Fitting a helical minibinder to a nicotinamidase

This site on an Actinomycetes nicotinamidase poses a problem of mixed chemistry. Acidic side chains lie among aromatic rings and nonpolar patches, spread over both helices and loops. A binder has to cover this uneven surface while compensating any polar groups that it cuts off from water.

The target sequence: MSRVLVVVDVQNDFCEGGSLAVAGGAATASAISAAVEAGGYDHVVATRDHHIDPGAHFSDHPDYVDSWPPHCVAGTPGADFHPNLTVAPRFEAVFDKGEYAAAYSGFEGSDAAGDSLAEWLREHDASDVDVCGIATDYCVMATALDAARAGFATRVLLPLTAAVAPANVPSVVNDLTAAGVTVA

The starting minibinder, 90 residues long: SRALRRFYRALGREYRAFLRAARRAINNPGATPYDRYVKVTDASNRFRRRNQRAIKRLPESDKEAAYKAYSKVAQLVFLIENRQLRALNQ

Structure prediction before any mutation:
Amino acid sequence: MSRVLVVVDVQNDFCEGGSLAVAGGAATASAISAAVEAGGYDHVVATRDHHIDPGAHFSDHPDYVDSWPPHCVAGTPGADFHPNLTVAPRFEAVFDKGEYAAAYSGFEGSDAAGDSLAEWLREHDASDVDVCGIATDYCVMATALDAARAGFATRVLLPLTAAVAPANVPSVVNDLTAAGVTVA
Amino acid sequence: SRALRRFYRALGREYRAFLRAARRAINNPGATPYDRYVKVTDASNRFRRRNQRAIKRLPESDKEAAYKAYSKVAQLVFLIENRQLRALNQ
Repeated sequence: MSRVLVVVDVQNDFCEGGSLAVAGGAATASAISAAVEAGGYDHVVATRDHHIDPGAHFSDHPDYVDSWPPHCVAGTPGADFHPNLTVAPRFEAVFDKGEYAAAYSGFEGSDAAGDSLAEWLREHDASDVDVCGIATDYCVMATALDAARAGFATRVLLPLTAAVAPANVPSVVNDLTAAGVTVA
Repeated sequence: SRALRRFYRALGREYRAFLRAARRAINNPGATPYDRYVKVTDASNRFRRRNQRAIKRLPESDKEAAYKAYSKVAQLVFLIENRQLRALNQ
């Protein structure tokens, strides 16, 4: 049985200076790098928003609820991992999501071999899954809830996340806890 | 093509199945916002997985058109799912 860290969407467009910047994104990338360097995980993997043509998810006049400015476009610097995520070369797999539709959960993603995150975790005998990254109240929350429902012992490393709306965090913590996800 | 027409019909059926499941979850008077979100995401995950697998099996020449059609319907599914996620964050 192994312990896996899932690093969610720590990409340039979700950090300071990006088209859909989340406050604290760059500092979160640094903190995640330090946590990976400290060790304790059998495997470290990542998810990415990787949009090719996600339709109405992109808008020139976004409402920031159901539609957003173009971000994390495949093949652009905006989709790249943030440079403060210095451990990115060590990721054993990267699960790209959202190519042709909006996608929050990393469990919607596929790696280079076409395997889903769930398939990858099972193939590597994962039992414990820690989740970190961007954003606490969107992709991190959705990924953690899916991991718990897939049967993994799931923990969100809250100090290693950045929220779109920090006011949402207490509600997110309550919902994660109710779902059996540990919040650390 | 014939494979693409079959895909379009299946896409429509899967969307209607999603809508039925989502409506049942949302209209359950005893459900918490968390219960609604979980049941709606179960339905949306089934919808996405089935369609993604179906597109993978299509001839390469059909995939662009299939992804375009899928994207339009998948966005409608996402809007419903996102409403339930927002309800959790209230």

The binder meets the target with its second and third helices, and each design tests one mutation against the running best. All structures and changes in binding described here are predictions, not measurements.

What does Q75S do in helix 3, where the binder's glutamine lies against target A56 and H57 and hydrogen bonds to the D66 backbone? It is predicted to be neutral, and is not kept. Serine bonds to the target's A56 backbone instead, which may offset the lost contacts.

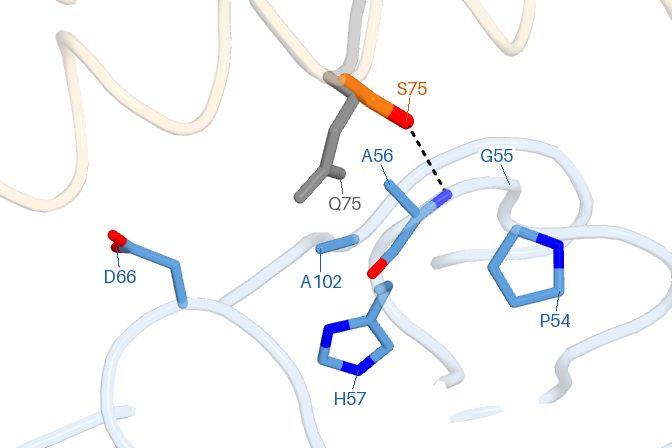
Q75S beside target A56, H57 and D66, with the old side chain gray, the new one orange and target residues blue. Here and below, any dashes link polar atoms that lie close in one sampled model; the description keeps to bonds found in a majority of the models.

How does L88Q fare near the end of helix 3, where leucine touches target M141 and D175 and makes a backbone hydrogen bond to S171? The mutation is predicted to impair binding, so leucine stays. No reliable bound structure emerges, but a polar amide probably suits the methionine less well.

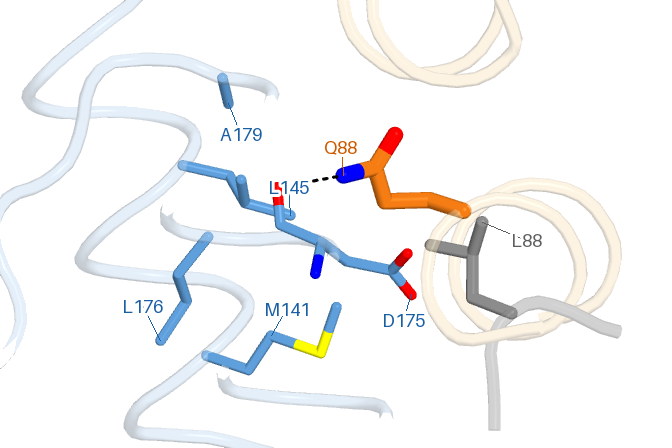
L88Q with target M141, L145 and D175.

What about S71V, at a helix 3 serine that rests on target Y100 and hydrogen bonds to its backbone? This is predicted to be deleterious and is dropped. The new geometry is uncertain, though valine has no hydroxyl to preserve that bond.

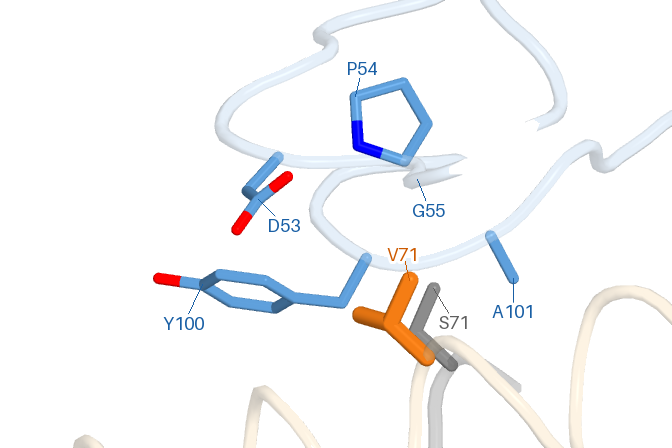
S71V with target D53, G55 and Y100.

What happens with N45Y in helix 2, where asparagine only grazes target D146? It is predicted to improve binding and becomes the running best. Tyrosine lies against target E108 and D146 and hydrogen bonds to the latter. Its longer reach seems to outweigh the loss of packing between binder R48 and target E108.

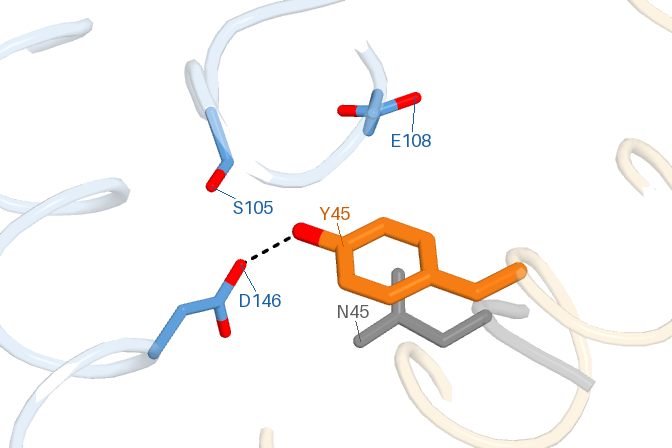
N45Y with target S105, E108 and D146.

And A74L, at a helix 3 alanine that just brushes target A101? Here the prediction is strongly deleterious, and alanine remains. The binder cannot be placed with confidence; perhaps the gap is too narrow for leucine. A light contact need not mean spare room.

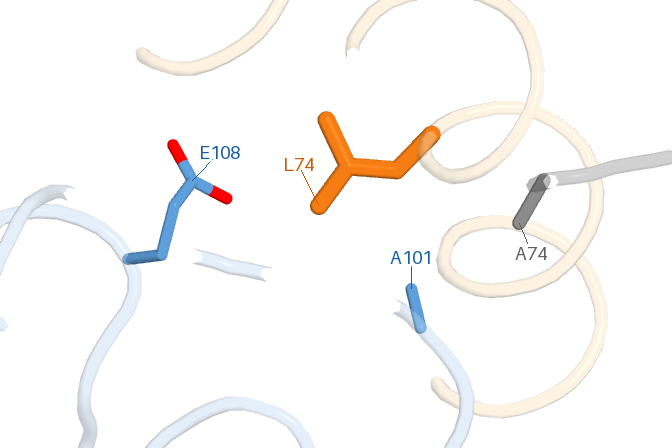
A74L with target A101 and E108.

What comes of Y70A, which removes a helix 3 ring lying against target Y100? It is predicted to impair binding severely and is discarded. There is no dependable model of the complex, but a methyl group is unlikely to replace the packing between two rings.

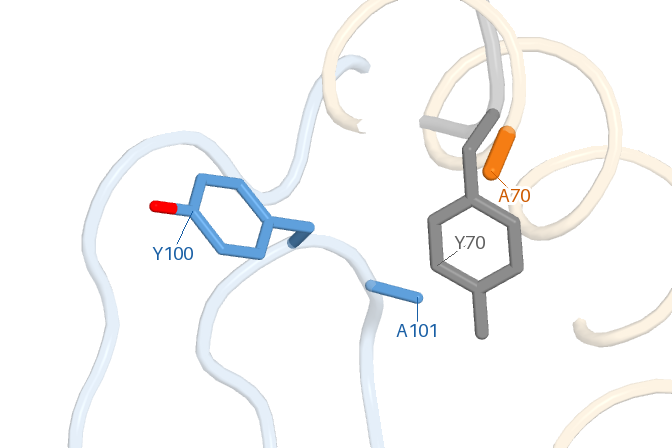
Y70A with target Y100 and A101.

How does the interface take F78W, where the helix 3 phenylalanine nestles against target A102 and Y104? Tryptophan is predicted to be deleterious and is not adopted. Its contacts are unresolved, although the double ring may be too bulky here.

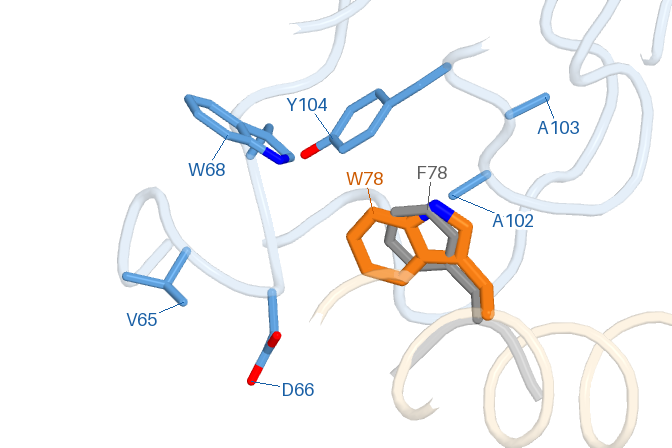
F78W with target D66, A102 and Y104.

What does S71Y do, given that in the running best this serine hydrogen bonds to the backbones of target D53, G55 and Y100? It is predicted to impair binding greatly, so serine stays. No clear binding mode results. A large ring probably cannot fit where the small hydroxyl links these loops.

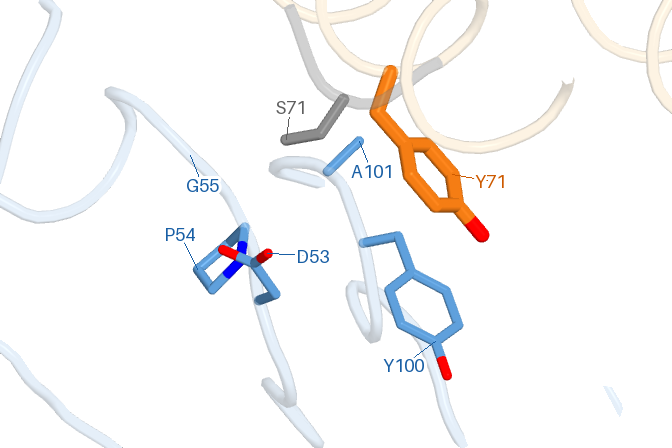
S71Y with target D53, G55 and Y100.

What about L88E, at the binder leucine that still touches target M141 and bonds through its backbone to target S171? Glutamate is predicted to be strongly deleterious and is set aside. The structure is again uncertain, but both replacements suggest that this spot favors a nonpolar group, and nearby target D175 may also repel the charge.

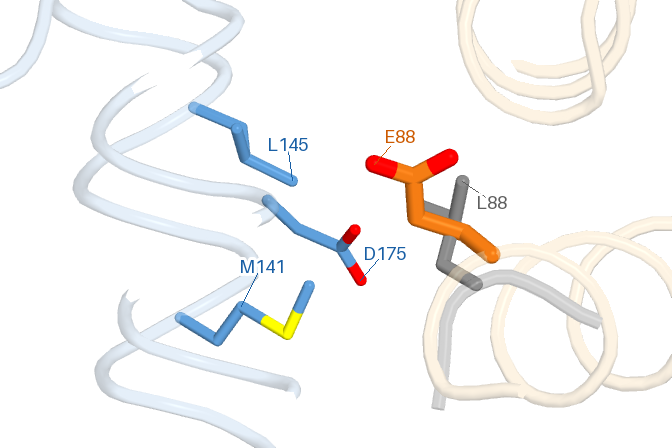
L88E with target M141, L145 and D175.

How does D42N fare in helix 2, where aspartate forms a salt bridge with target R149? The mutation is predicted to impair binding sharply and goes no further. It yields no trustworthy complex, but since asparagine is nearly the same size, the lost charge is the likely cause.

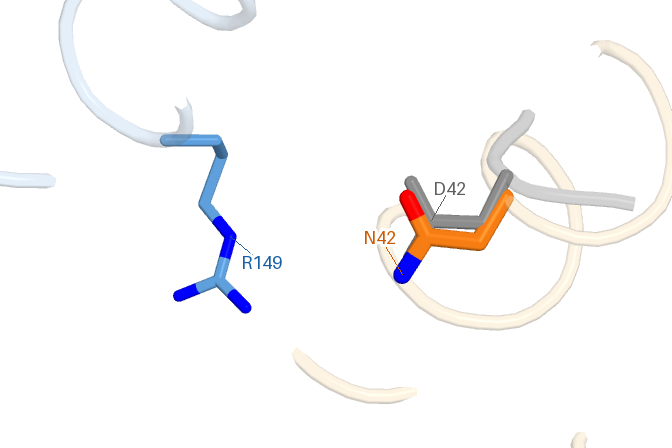
D42N with target R149.

And V38E, one turn away, where the binder's valine leans on the same target arginine? This is predicted to leave binding about the same, and valine is retained. Glutamate also lies against target R149, with no modelled salt bridge. Neighboring opposite charges do not necessarily pair.

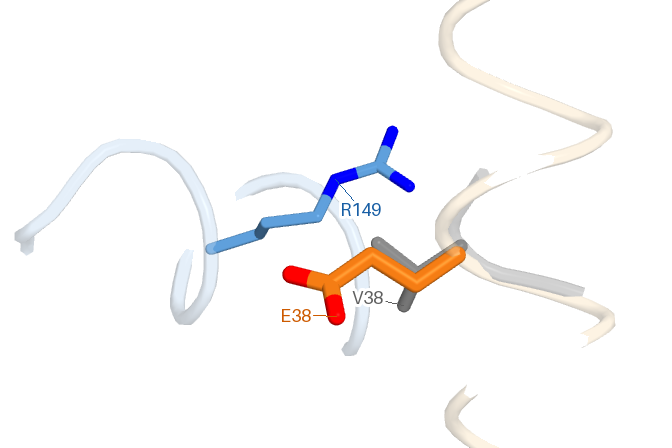
V38E with target R149.

What follows from Y37F, which takes the hydroxyl off a helix 2 tyrosine resting on target L145? It is predicted to be deleterious, so tyrosine stays. The ring still meets L145, while distant binder Q75 loses its packing against target H57. The local contacts do not explain the result.

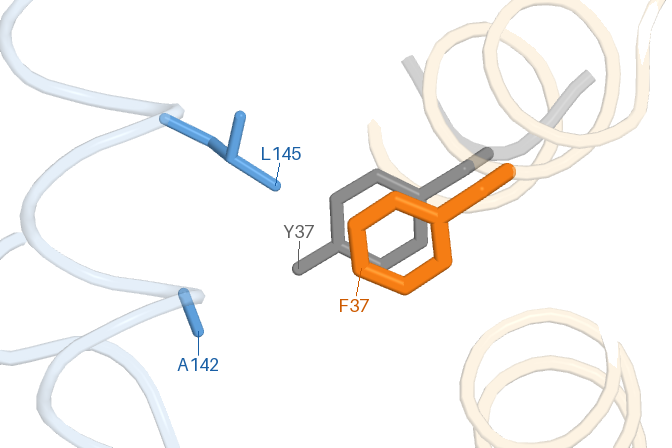
Y37F with target A142 and L145.

What about the reverse exchange, F78Y, on the binder ring that meets target A102 and Y104? The added hydroxyl is predicted to impair binding and is not kept. Its placement is unclear, but as with tryptophan, a larger and more polar group may fit poorly.

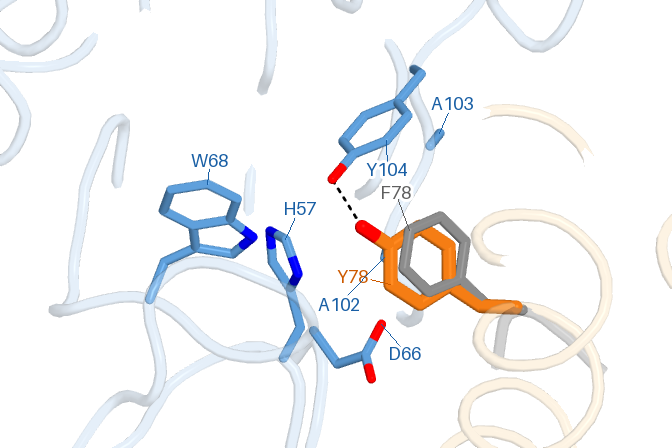
F78Y with target H57, D66, A102 and Y104.

What does L85H do in helix 3, where leucine sits against target Y104? It is predicted to be strongly beneficial and joins N45Y in the running best. Histidine touches target Y104 and Y138 and hydrogen bonds to the D137 backbone, while binder R48 gains a bond to the target's A102 backbone. A polar ring probably serves both the aromatic neighbors and the exposed backbone.

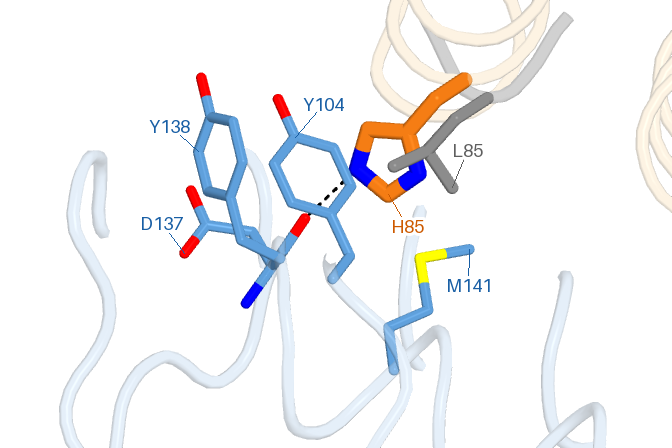
L85H with target Y104, D137 and Y138.

How does F78I fare, putting a branched side chain in place of the binder ring against target A102 and Y104? Isoleucine is predicted to impair binding severely, and phenylalanine remains. No convincing complex is modelled, but the three replacements together suggest a space shaped for a plain, flat ring.

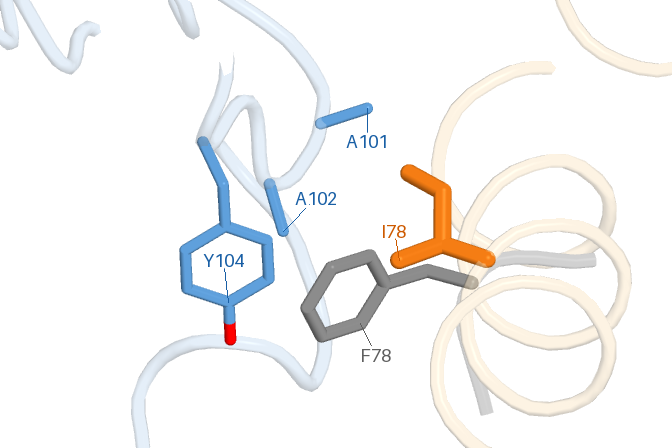
F78I with target A101, A102 and Y104.

What happens with N89L at the tip of helix 3, where asparagine now hydrogen bonds to the target's D137 backbone? It is predicted to improve binding greatly and is carried forward. Leucine settles against target Y138, M141 and N168, with a backbone hydrogen bond to S171. Elsewhere, binder Y70 and F78 gain contact with target A101 and D66 respectively, while binder R48 and S71 lose their bonds to target A102 and G55. Burying nonpolar surface seems to more than repay the lost bonds.

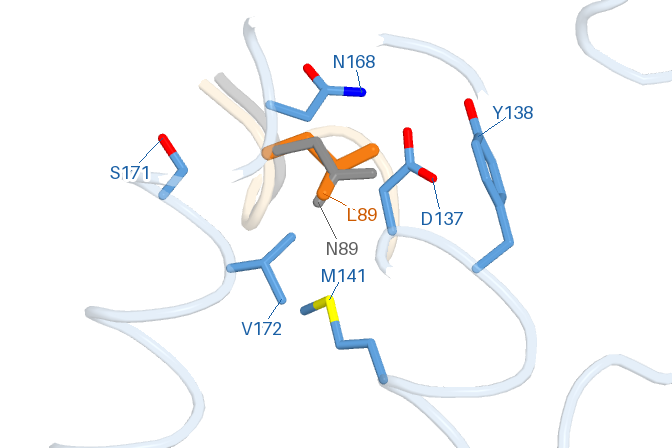
N89L with target Y138, M141, N168 and S171.

What about Y45R, at the binder tyrosine that touches target E108 and hydrogen bonds to D146? The prediction is neutral, and tyrosine stays. Arginine forms salt bridges with both acids, and binder E81 no longer sits close to the like charge of target E108, but binder F78 loses contact with target D66. The cost of stripping water from the charges may cancel the gains.

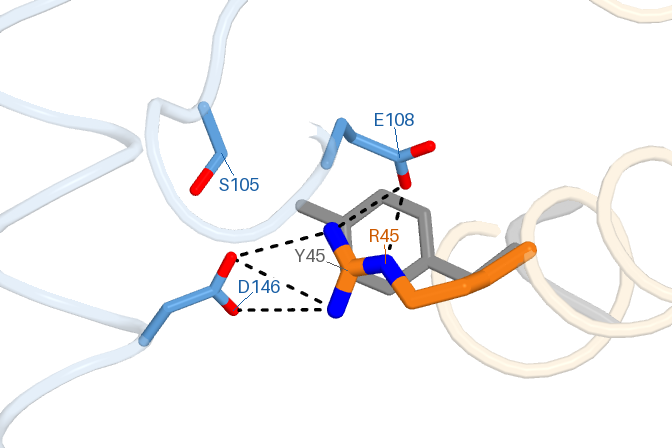
Y45R with target S105, E108 and D146.

How does S71Y behave in the present running best, where the serine bonds to the backbones of target D53 and Y100? It is predicted to be deleterious, though less so than before, and is dropped. Tyrosine lies against target Y100, but binder Y67 and Y70 lose their hold on that ring, and Y70 also leaves target A101. New contacts from binder R48 and Q75 apparently cannot make up for this and for serine's lost bonds.

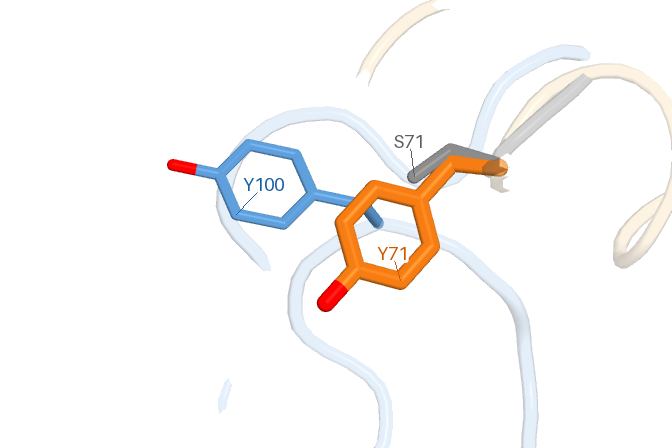
S71Y with target Y100, the old binder overlaid on the new pose.

The best design overall is N45Y/L85H/N89L, which has a confidently modelled interface and is predicted to bind far better than the start.

Its sequence: SRALRRFYRALGREYRAFLRAARRAINNPGATPYDRYVKVTDASYRFRRRNQRAIKRLPESDKEAAYKAYSKVAQLVFLIENRQHRALLQ

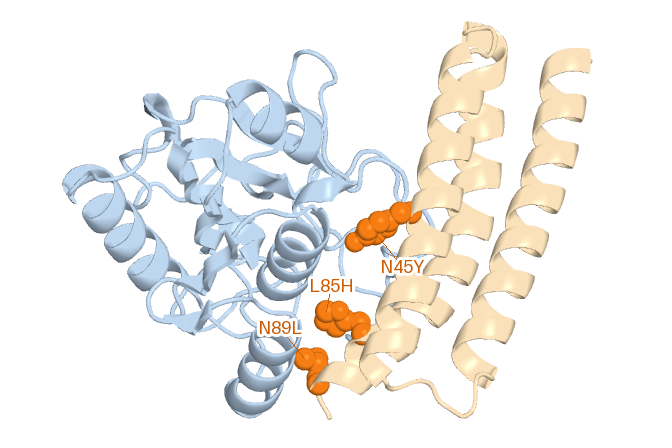
The final complex, with the target pale blue, the binder pale orange and the side chains of N45Y/L85H/N89L as orange spheres.

On binder helix 2, the predictions favor tyrosine at 37 against target L145, a negative charge at 42 for target R149, and a long hydrogen bond donor at 45, tyrosine or arginine, to reach target E108 and D146. On helix 3, they favor an aromatic ring at 70 against target Y100, small residues at 71 and 74, with serine at 71 bonding to the target's backbone, and phenylalanine at 78 against target A102 and Y104. Toward the binder's tip, they favor histidine at 85 beside target Y104, D137 and Y138, and leucines at 88 and 89 around target M141.

Binder positions 38 and 75 each tolerate the one alternative tried. The changes to avoid, by these predictions, are adding bulk at 71 or 74, reshaping the ring at 78, making 88 polar or acidic, and removing the hydroxyl at 37, the charge at 42 or the ring at 70.